Scientist: The target is the ribonuclease VapC from an unclassified Curtobacterium.

Target sequence: MITLDANVMIARFDHHDASHERAVDVLDHHEWEEYLTSAVTLAEALVHPARISAVTKALRDLESLNILVVPVEDDDPVGIAALCARHQLQTPDAVVLHTAITTSDALVTFDTRLARAARAAGFPVIERAPGEPDWGPLIAA

Starting nanobody, numbered sequentially like the target: QVQLVESGGGLVQAGGSLRLSCAASGSSFRILRMGWYRQAPGKQRELVAAIISNGSIRYADSVKGRFTLSRDNAKNTVYLQMNSLKPEDTAVYYCNVVSSRRYWGQGTQVTVSS

The two are predicted to dock like this:
Amino acid sequence: MITLDANVMIARFDHHDASHERAVDVLDHHEWEEYLTSAVTLAEALVHPARISAVTKALRDLESLNILVVPVEDDDPVGIAALCARHQLQTPDAVVLHTAITTSDALVTFDTRLARAARAAGFPVIERAPGEPDWGPLIAA
Amino acid sequence: QVQLVESGGGLVQAGGSLRLSCAASGSSFRILRMGWYRQAPGKQRELVAAIISNGSIRYADSVKGRFTLSRDNAKNTVYLQMNSLKPEDTAVYYCNVVSSRRYWGQGTQVTVSS
Repeated sequence: MITLDANVMIARFDHHDASHERAVDVLDHHEWEEYLTSAVTLAEALVHPARISAVTKALRDLESLNILVVPVEDDDPVGIAALCARHQLQTPDAVVLHTAITTSDALVTFDTRLARAARAAGFPVIERAPGEPDWGPLIAA
Repeated sequence: QVQLVESGGGLVQAGGSLRLSCAASGSSFRILRMGWYRQAPGKQRELVAAIISNGSIRYADSVKGRFTLSRDNAKNTVYLQMNSLKPEDTAVYYCNVVSSRRYWGQGTQVTVSS
């Protein structure tokens, strides 16, 4: 199970995003994983769709990947605040990292500062698909 | 916040059947996902089957057609019916529940003798 940051979800469903191919590649490599995000992280990803009246489409795109959306509960704020303080994170980044730690095996993000914070917290982070091995002509054919 | 009670493991001969159950309990929680993972000695824990709140069910390819996941919403219980068991199904089976957090059961041993 892996937690998706807002920038990963945005890039996956917007073919004009500079990281679109990166998002497709990383999620294709992890296609057998279950995907999860925070309700707050989803809200972050929906800001642009809301501005252009595309929220219904954005929600259908998320449903097509079976992305689980977890709430923030009243016992989460202490852990979120601790991540903000320890790693100099803004609240949205601390929310998605806290969600990853409490629900998942790794965090997927394209934000290098958040990725560094996840590593400093000792939590696995995925920033891209691994390099592809050379399979030769037989596999490529 | 969520407590899991697993049951139904044991020793069975190849070709036999077992039914695992996992009951989730606790104060005020919304269950988004229930399922089963398994871990054989020296191997990584792998997904066996999971059901999410919209009713979608996912099976590992190795168990598809032999195992059936079902849910009793009134009891917050998930069942794994395991038919046509093989020695390679031998593992510790872990109940897994996701609400606001991920919860694991203590594990139940399933042993399939040839």

Colleague: All structures and binding outcomes here are computed, and none has been checked by experiment.

Scientist: What does S100T, in the nanobody's CDR3, do?

Colleague: It is expected to reduce affinity sharply. Ser100 rests against the target's Pro71 and Glu73, but with threonine the model finds no reliable placement for the binder. Threonine adds only a methyl branch, so there may be very little room here. The starting design stays the running best.

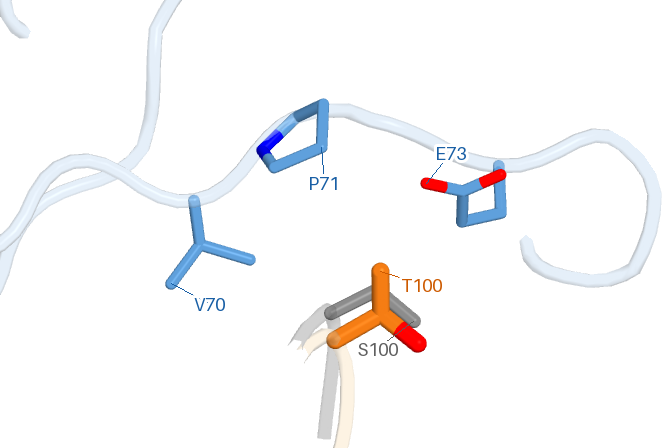
S100T near target Val70, Pro71 and Glu73, with the old side chain gray, the new one orange and target residues blue. In every panel, a dashed line is a polar contact in that particular model; the text follows the consensus of the predictions, so the two can differ.

Scientist: And R101P, next door?

Colleague: That design is predicted to bind far more weakly. Arg101 forms salt bridges with the target's Asp75 and Asp76 and lies against its Thr102, whereas the proline design has no dependable pose. Proline removes the positive charge and constrains the backbone, and either could be responsible. Arginine stays.

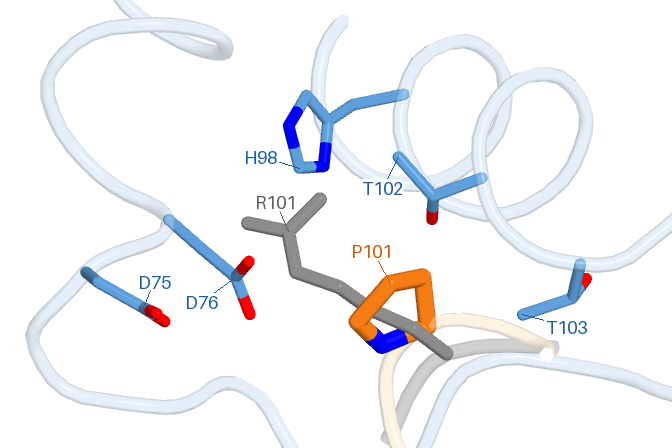
R101P laid onto the earlier design's pose, with target Asp75, Asp76 and Thr102.

Scientist: How does S56T fare in CDR2?

Colleague: Predicted affinity is essentially unchanged. Neither serine nor threonine holds a steady contact with the target, so the extra methyl group seems to have little to act on. The replacement is not kept.

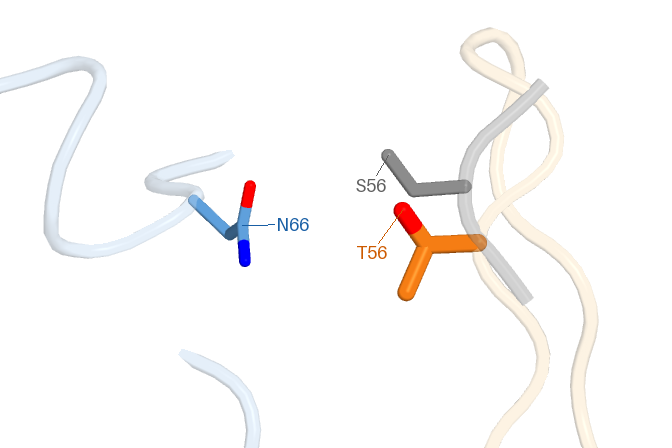
S56T shown with target Asn66.

Scientist: What about L32M in CDR1?

Colleague: It is predicted to bind about as tightly as the running best. Leu32 touches the target's Val70, while methionine touches Leu68 on the same strand, and the binder's Arg58 picks up a contact with target Glu34. This looks like an even trade of one hydrophobic contact for another. Leucine stays.

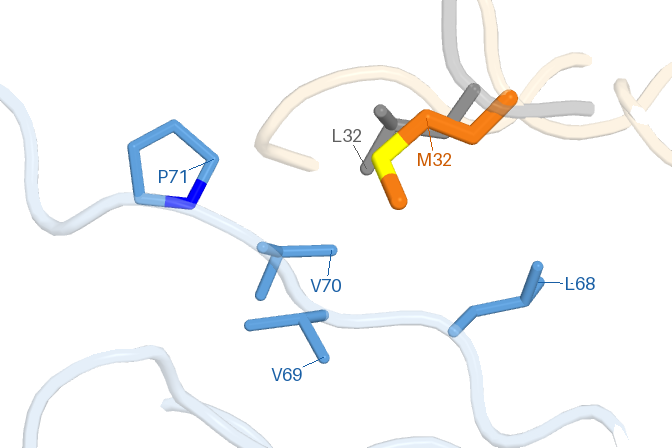
L32M beside target Leu68, Val69, Val70 and Pro71.

Scientist: Suppose CDR3 takes S100Y.

Colleague: Expected affinity drops steeply. In place of serine's contacts with target Pro71 and Glu73, there is no trustworthy binding arrangement at all. A bulky ring plausibly fails to fit where even threonine is poorly tolerated, so Ser100 remains.

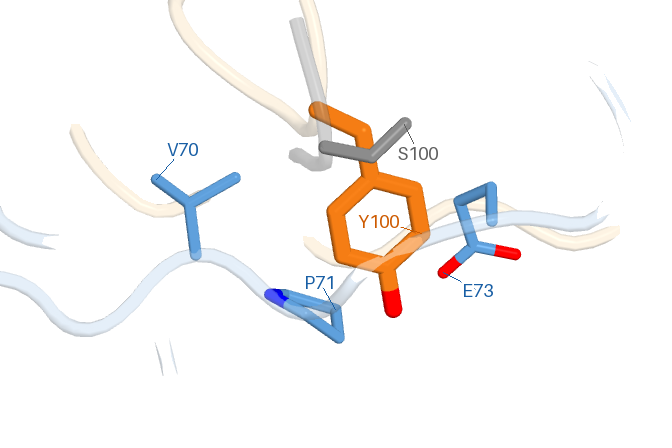
S100Y near target Val70, Pro71 and Glu73.

Scientist: What happens with R33L in CDR1?

Colleague: It is expected to enhance affinity, and this design becomes the running best. Arg33 lies against the target's Met1, Glu34 and Leu68, with a salt bridge to Glu34. Leucine touches all three without the charge, and the binder's Arg58 now supplies a salt bridge to Glu34. The binder's Arg102 also gains a contact with target Met1, though it loses a hydrogen bond to the backbone of target Thr103. My inference is that leucine better suits the nonpolar Met1 and Leu68, while the acid still finds a partner.

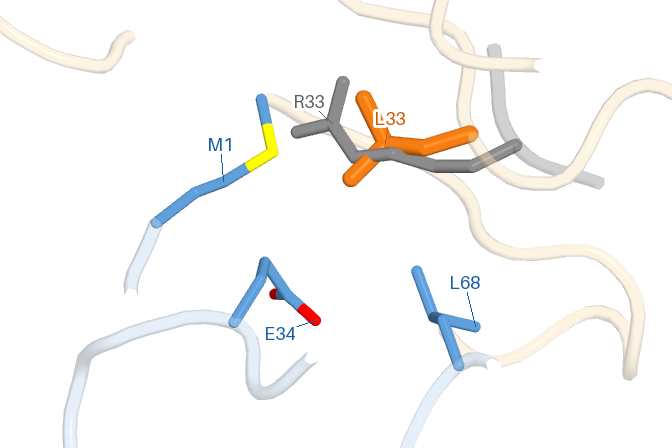
R33L among target Met1, Glu34 and Leu68.

Scientist: With Leu33 in place, what does S53T do in CDR2?

Colleague: It makes no appreciable difference to predicted binding. Serine only grazes the target's Leu68, and threonine does the same, so the added methyl apparently finds no useful surface. Ser53 is retained.

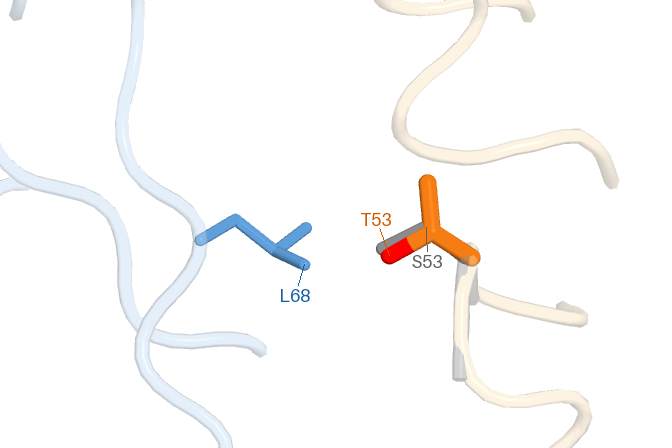
S53T shown with target Leu68.

Scientist: And F29S, in CDR1?

Colleague: This design is predicted to bind more tightly. Phe29 has no lasting contact with the target, while serine makes a hydrogen bond to the target's Glu73. A hydroxyl is a natural donor for a carboxylate, which probably explains the gain. Ser29 joins Leu33 in the running best.

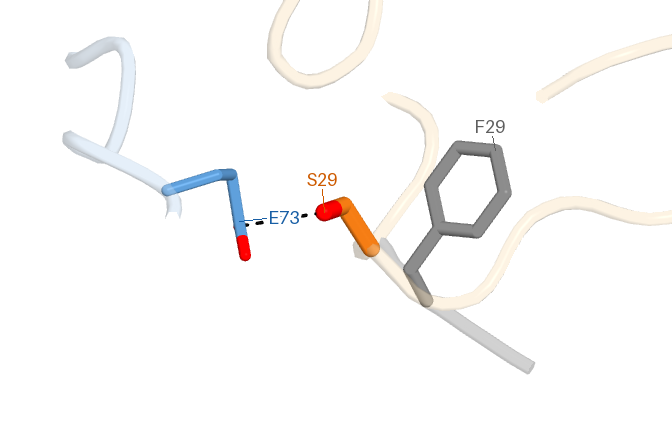
F29S shown with target Glu73.

Scientist: What comes of R101N in CDR3?

Colleague: The replacement is expected to reduce affinity. In the running best, Arg101 bridges to the target's Asp75 and Asp76, hydrogen bonds to the Asp75 backbone and contacts Thr102. Asparagine merely brushes target Thr102 and Thr103. Taken with the proline result, this suggests the acidic pair needs a long, positive side chain, and we keep arginine.

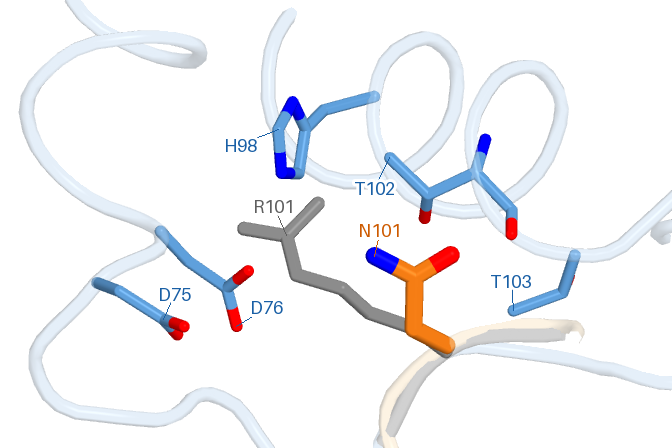
R101N near target Asp75, Asp76, Thr102 and Thr103.

Scientist: And the same replacement one position along, R102N?

Colleague: Weaker binding is predicted there too. Arg102 touches the target's Met1 and Thr103, forms a salt bridge with Asp105, and shares a backbone hydrogen bond with Thr102. Asparagine keeps that backbone bond and the Thr103 contact, and adds a hydrogen bond to the Thr103 backbone. But it loses Met1 and Asp105, and the new bond seems not to make up for arginine's reach and charge. The running best is unchanged.

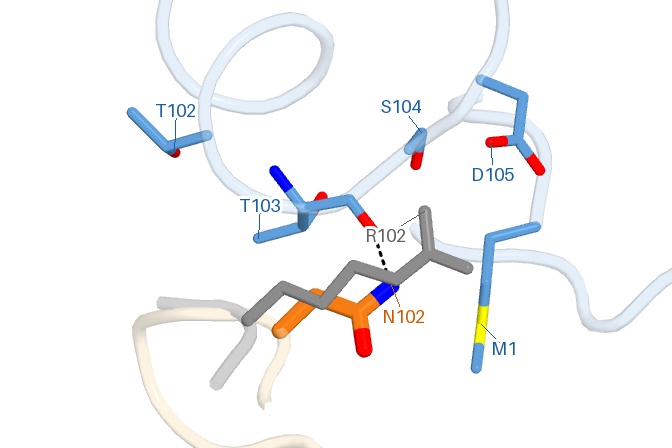
R102N with target Met1, Thr102, Thr103 and Asp105.

Scientist: How about S100R in the same loop?

Colleague: It is predicted to bind much more weakly, so serine stays. Ser100 here contacts only the target's Glu73. Arginine keeps that contact and adds salt bridges to Glu73, Asp75 and Asp76, so the contacts alone don't explain the loss. Threonine, tyrosine and arginine are all larger than serine, which points to a size limit that extra salt bridges may not offset.

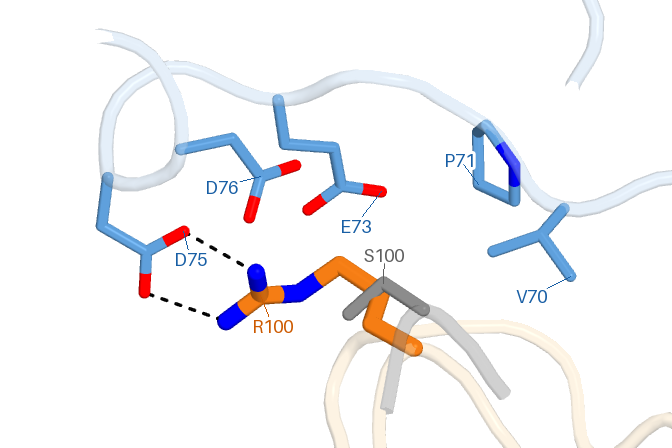
S100R near target Glu73, Asp75 and Asp76.

Scientist: What does S56L do in CDR2?

Colleague: Leucine there is expected to enhance affinity, and it is carried forward with Ser29 and Leu33. Both the old and new side chains only skim the target's Asn66. Leucine is larger and more hydrophobic than serine or the threonine tried earlier, but the contacts give no clear reason for the gain.

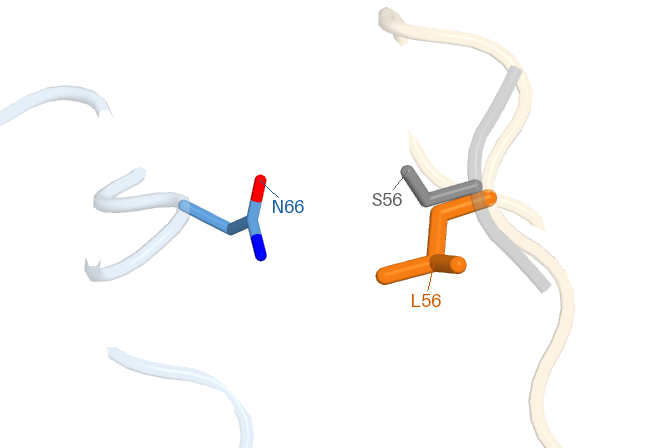
S56L shown with target Asn66.

Scientist: And L32T, back in CDR1?

Colleague: That design is predicted to bind more weakly. Leu32 now spans the target's Leu68 and Val70, while threonine reaches only Leu68. The binder's Leu33, Val98 and Arg102 also all lose touch with target Met1. Methionine was tolerated here, so a longer nonpolar side chain may help seat the surrounding interface. Leucine is kept.

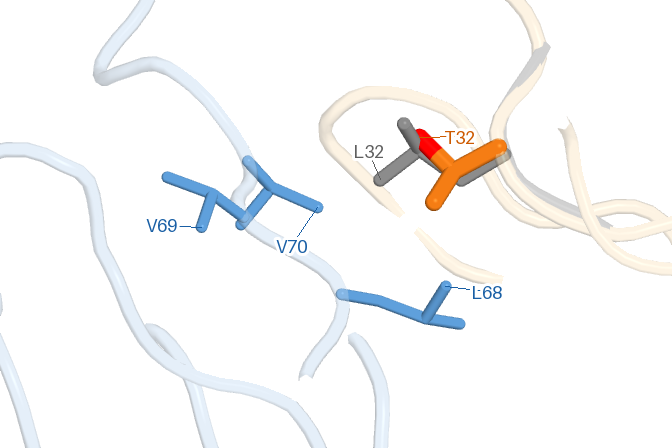
L32T beside target Leu68, Val69 and Val70.

Scientist: What is the result of S29W in that loop?

Colleague: It is expected to reduce affinity. Serine's hydrogen bond to the target's Glu73 disappears, tryptophan makes no consistent contact in return, and the binder's Arg101 loses its contact with target Thr102. Like the original phenylalanine, a large aromatic ring seems to offer this spot less than a small hydroxyl does. Ser29 stays.

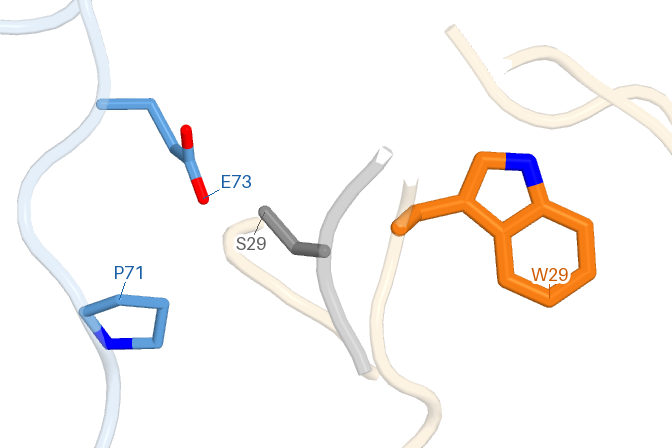
S29W near target Pro71 and Glu73.

Scientist: How does V98Y fare in CDR3?

Colleague: Far weaker binding is predicted. Val98 nestles against the target's Met1 and Thr103, and with tyrosine the model cannot settle on a convincing complex. The ring is probably too large for that space, so valine remains.

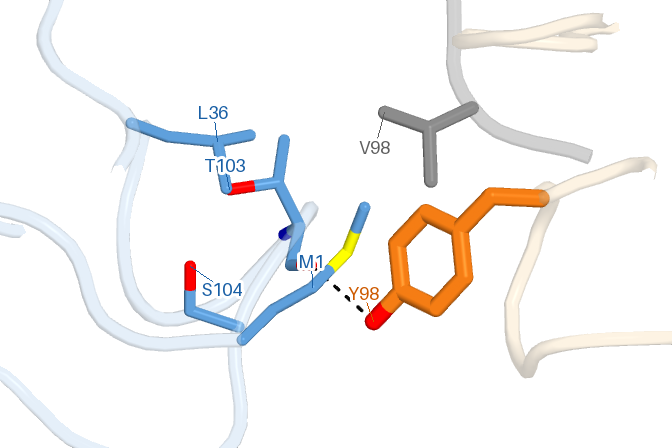
V98Y among target Met1, Leu36, Thr103 and Ser104.

Scientist: Which design is best overall?

Colleague: The one carrying F29S, R33L and S56L. It is predicted to bind far more tightly than the starting nanobody, although confidence in the modelled interface is only moderate.

Its sequence: QVQLVESGGGLVQAGGSLRLSCAASGSSSRILLMGWYRQAPGKQRELVAAIISNGLIRYADSVKGRFTLSRDNAKNTVYLQMNSLKPEDTAVYYCNVVSSRRYWGQGTQVTVSS

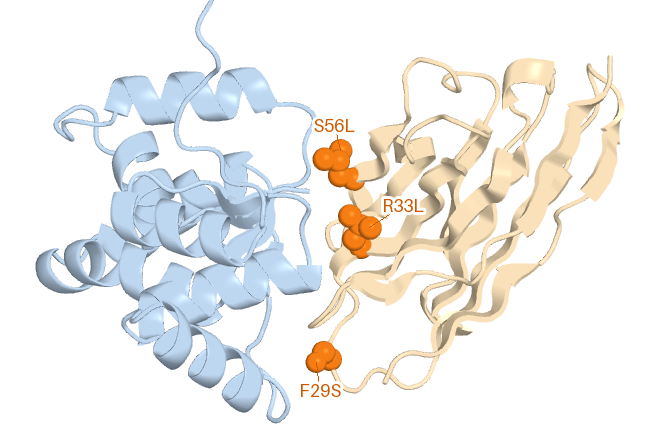
The whole final complex, with the target pale blue, the binder pale orange and the side chains that differ from the start as orange spheres.

Scientist: So what does this target want from a binder?

Colleague: The predictions favor nonpolar side chains against the target's Met1, Leu68 and Val70. On the binder, that means leucine or methionine at 32, leucine at 33 and a compact valine at 98. The target's acids take polar partners from the binder: Arg101 for Asp75 and Asp76, Arg102 for Asp105, and Ser29 for Glu73. Binder Arg58 pairs with target Glu34, while binder Ile52 and Asn54 meet target Asn66, though those three binder positions are untested. Leucine is also favored at binder position 56, for unclear reasons.

The predictions argue against enlarging the binder's Ser100, even to add salt bridges, and against aromatic rings at 29 or 98. They also disfavor shortening Leu32 to threonine, or giving up the length and charge of Arg101 or Arg102.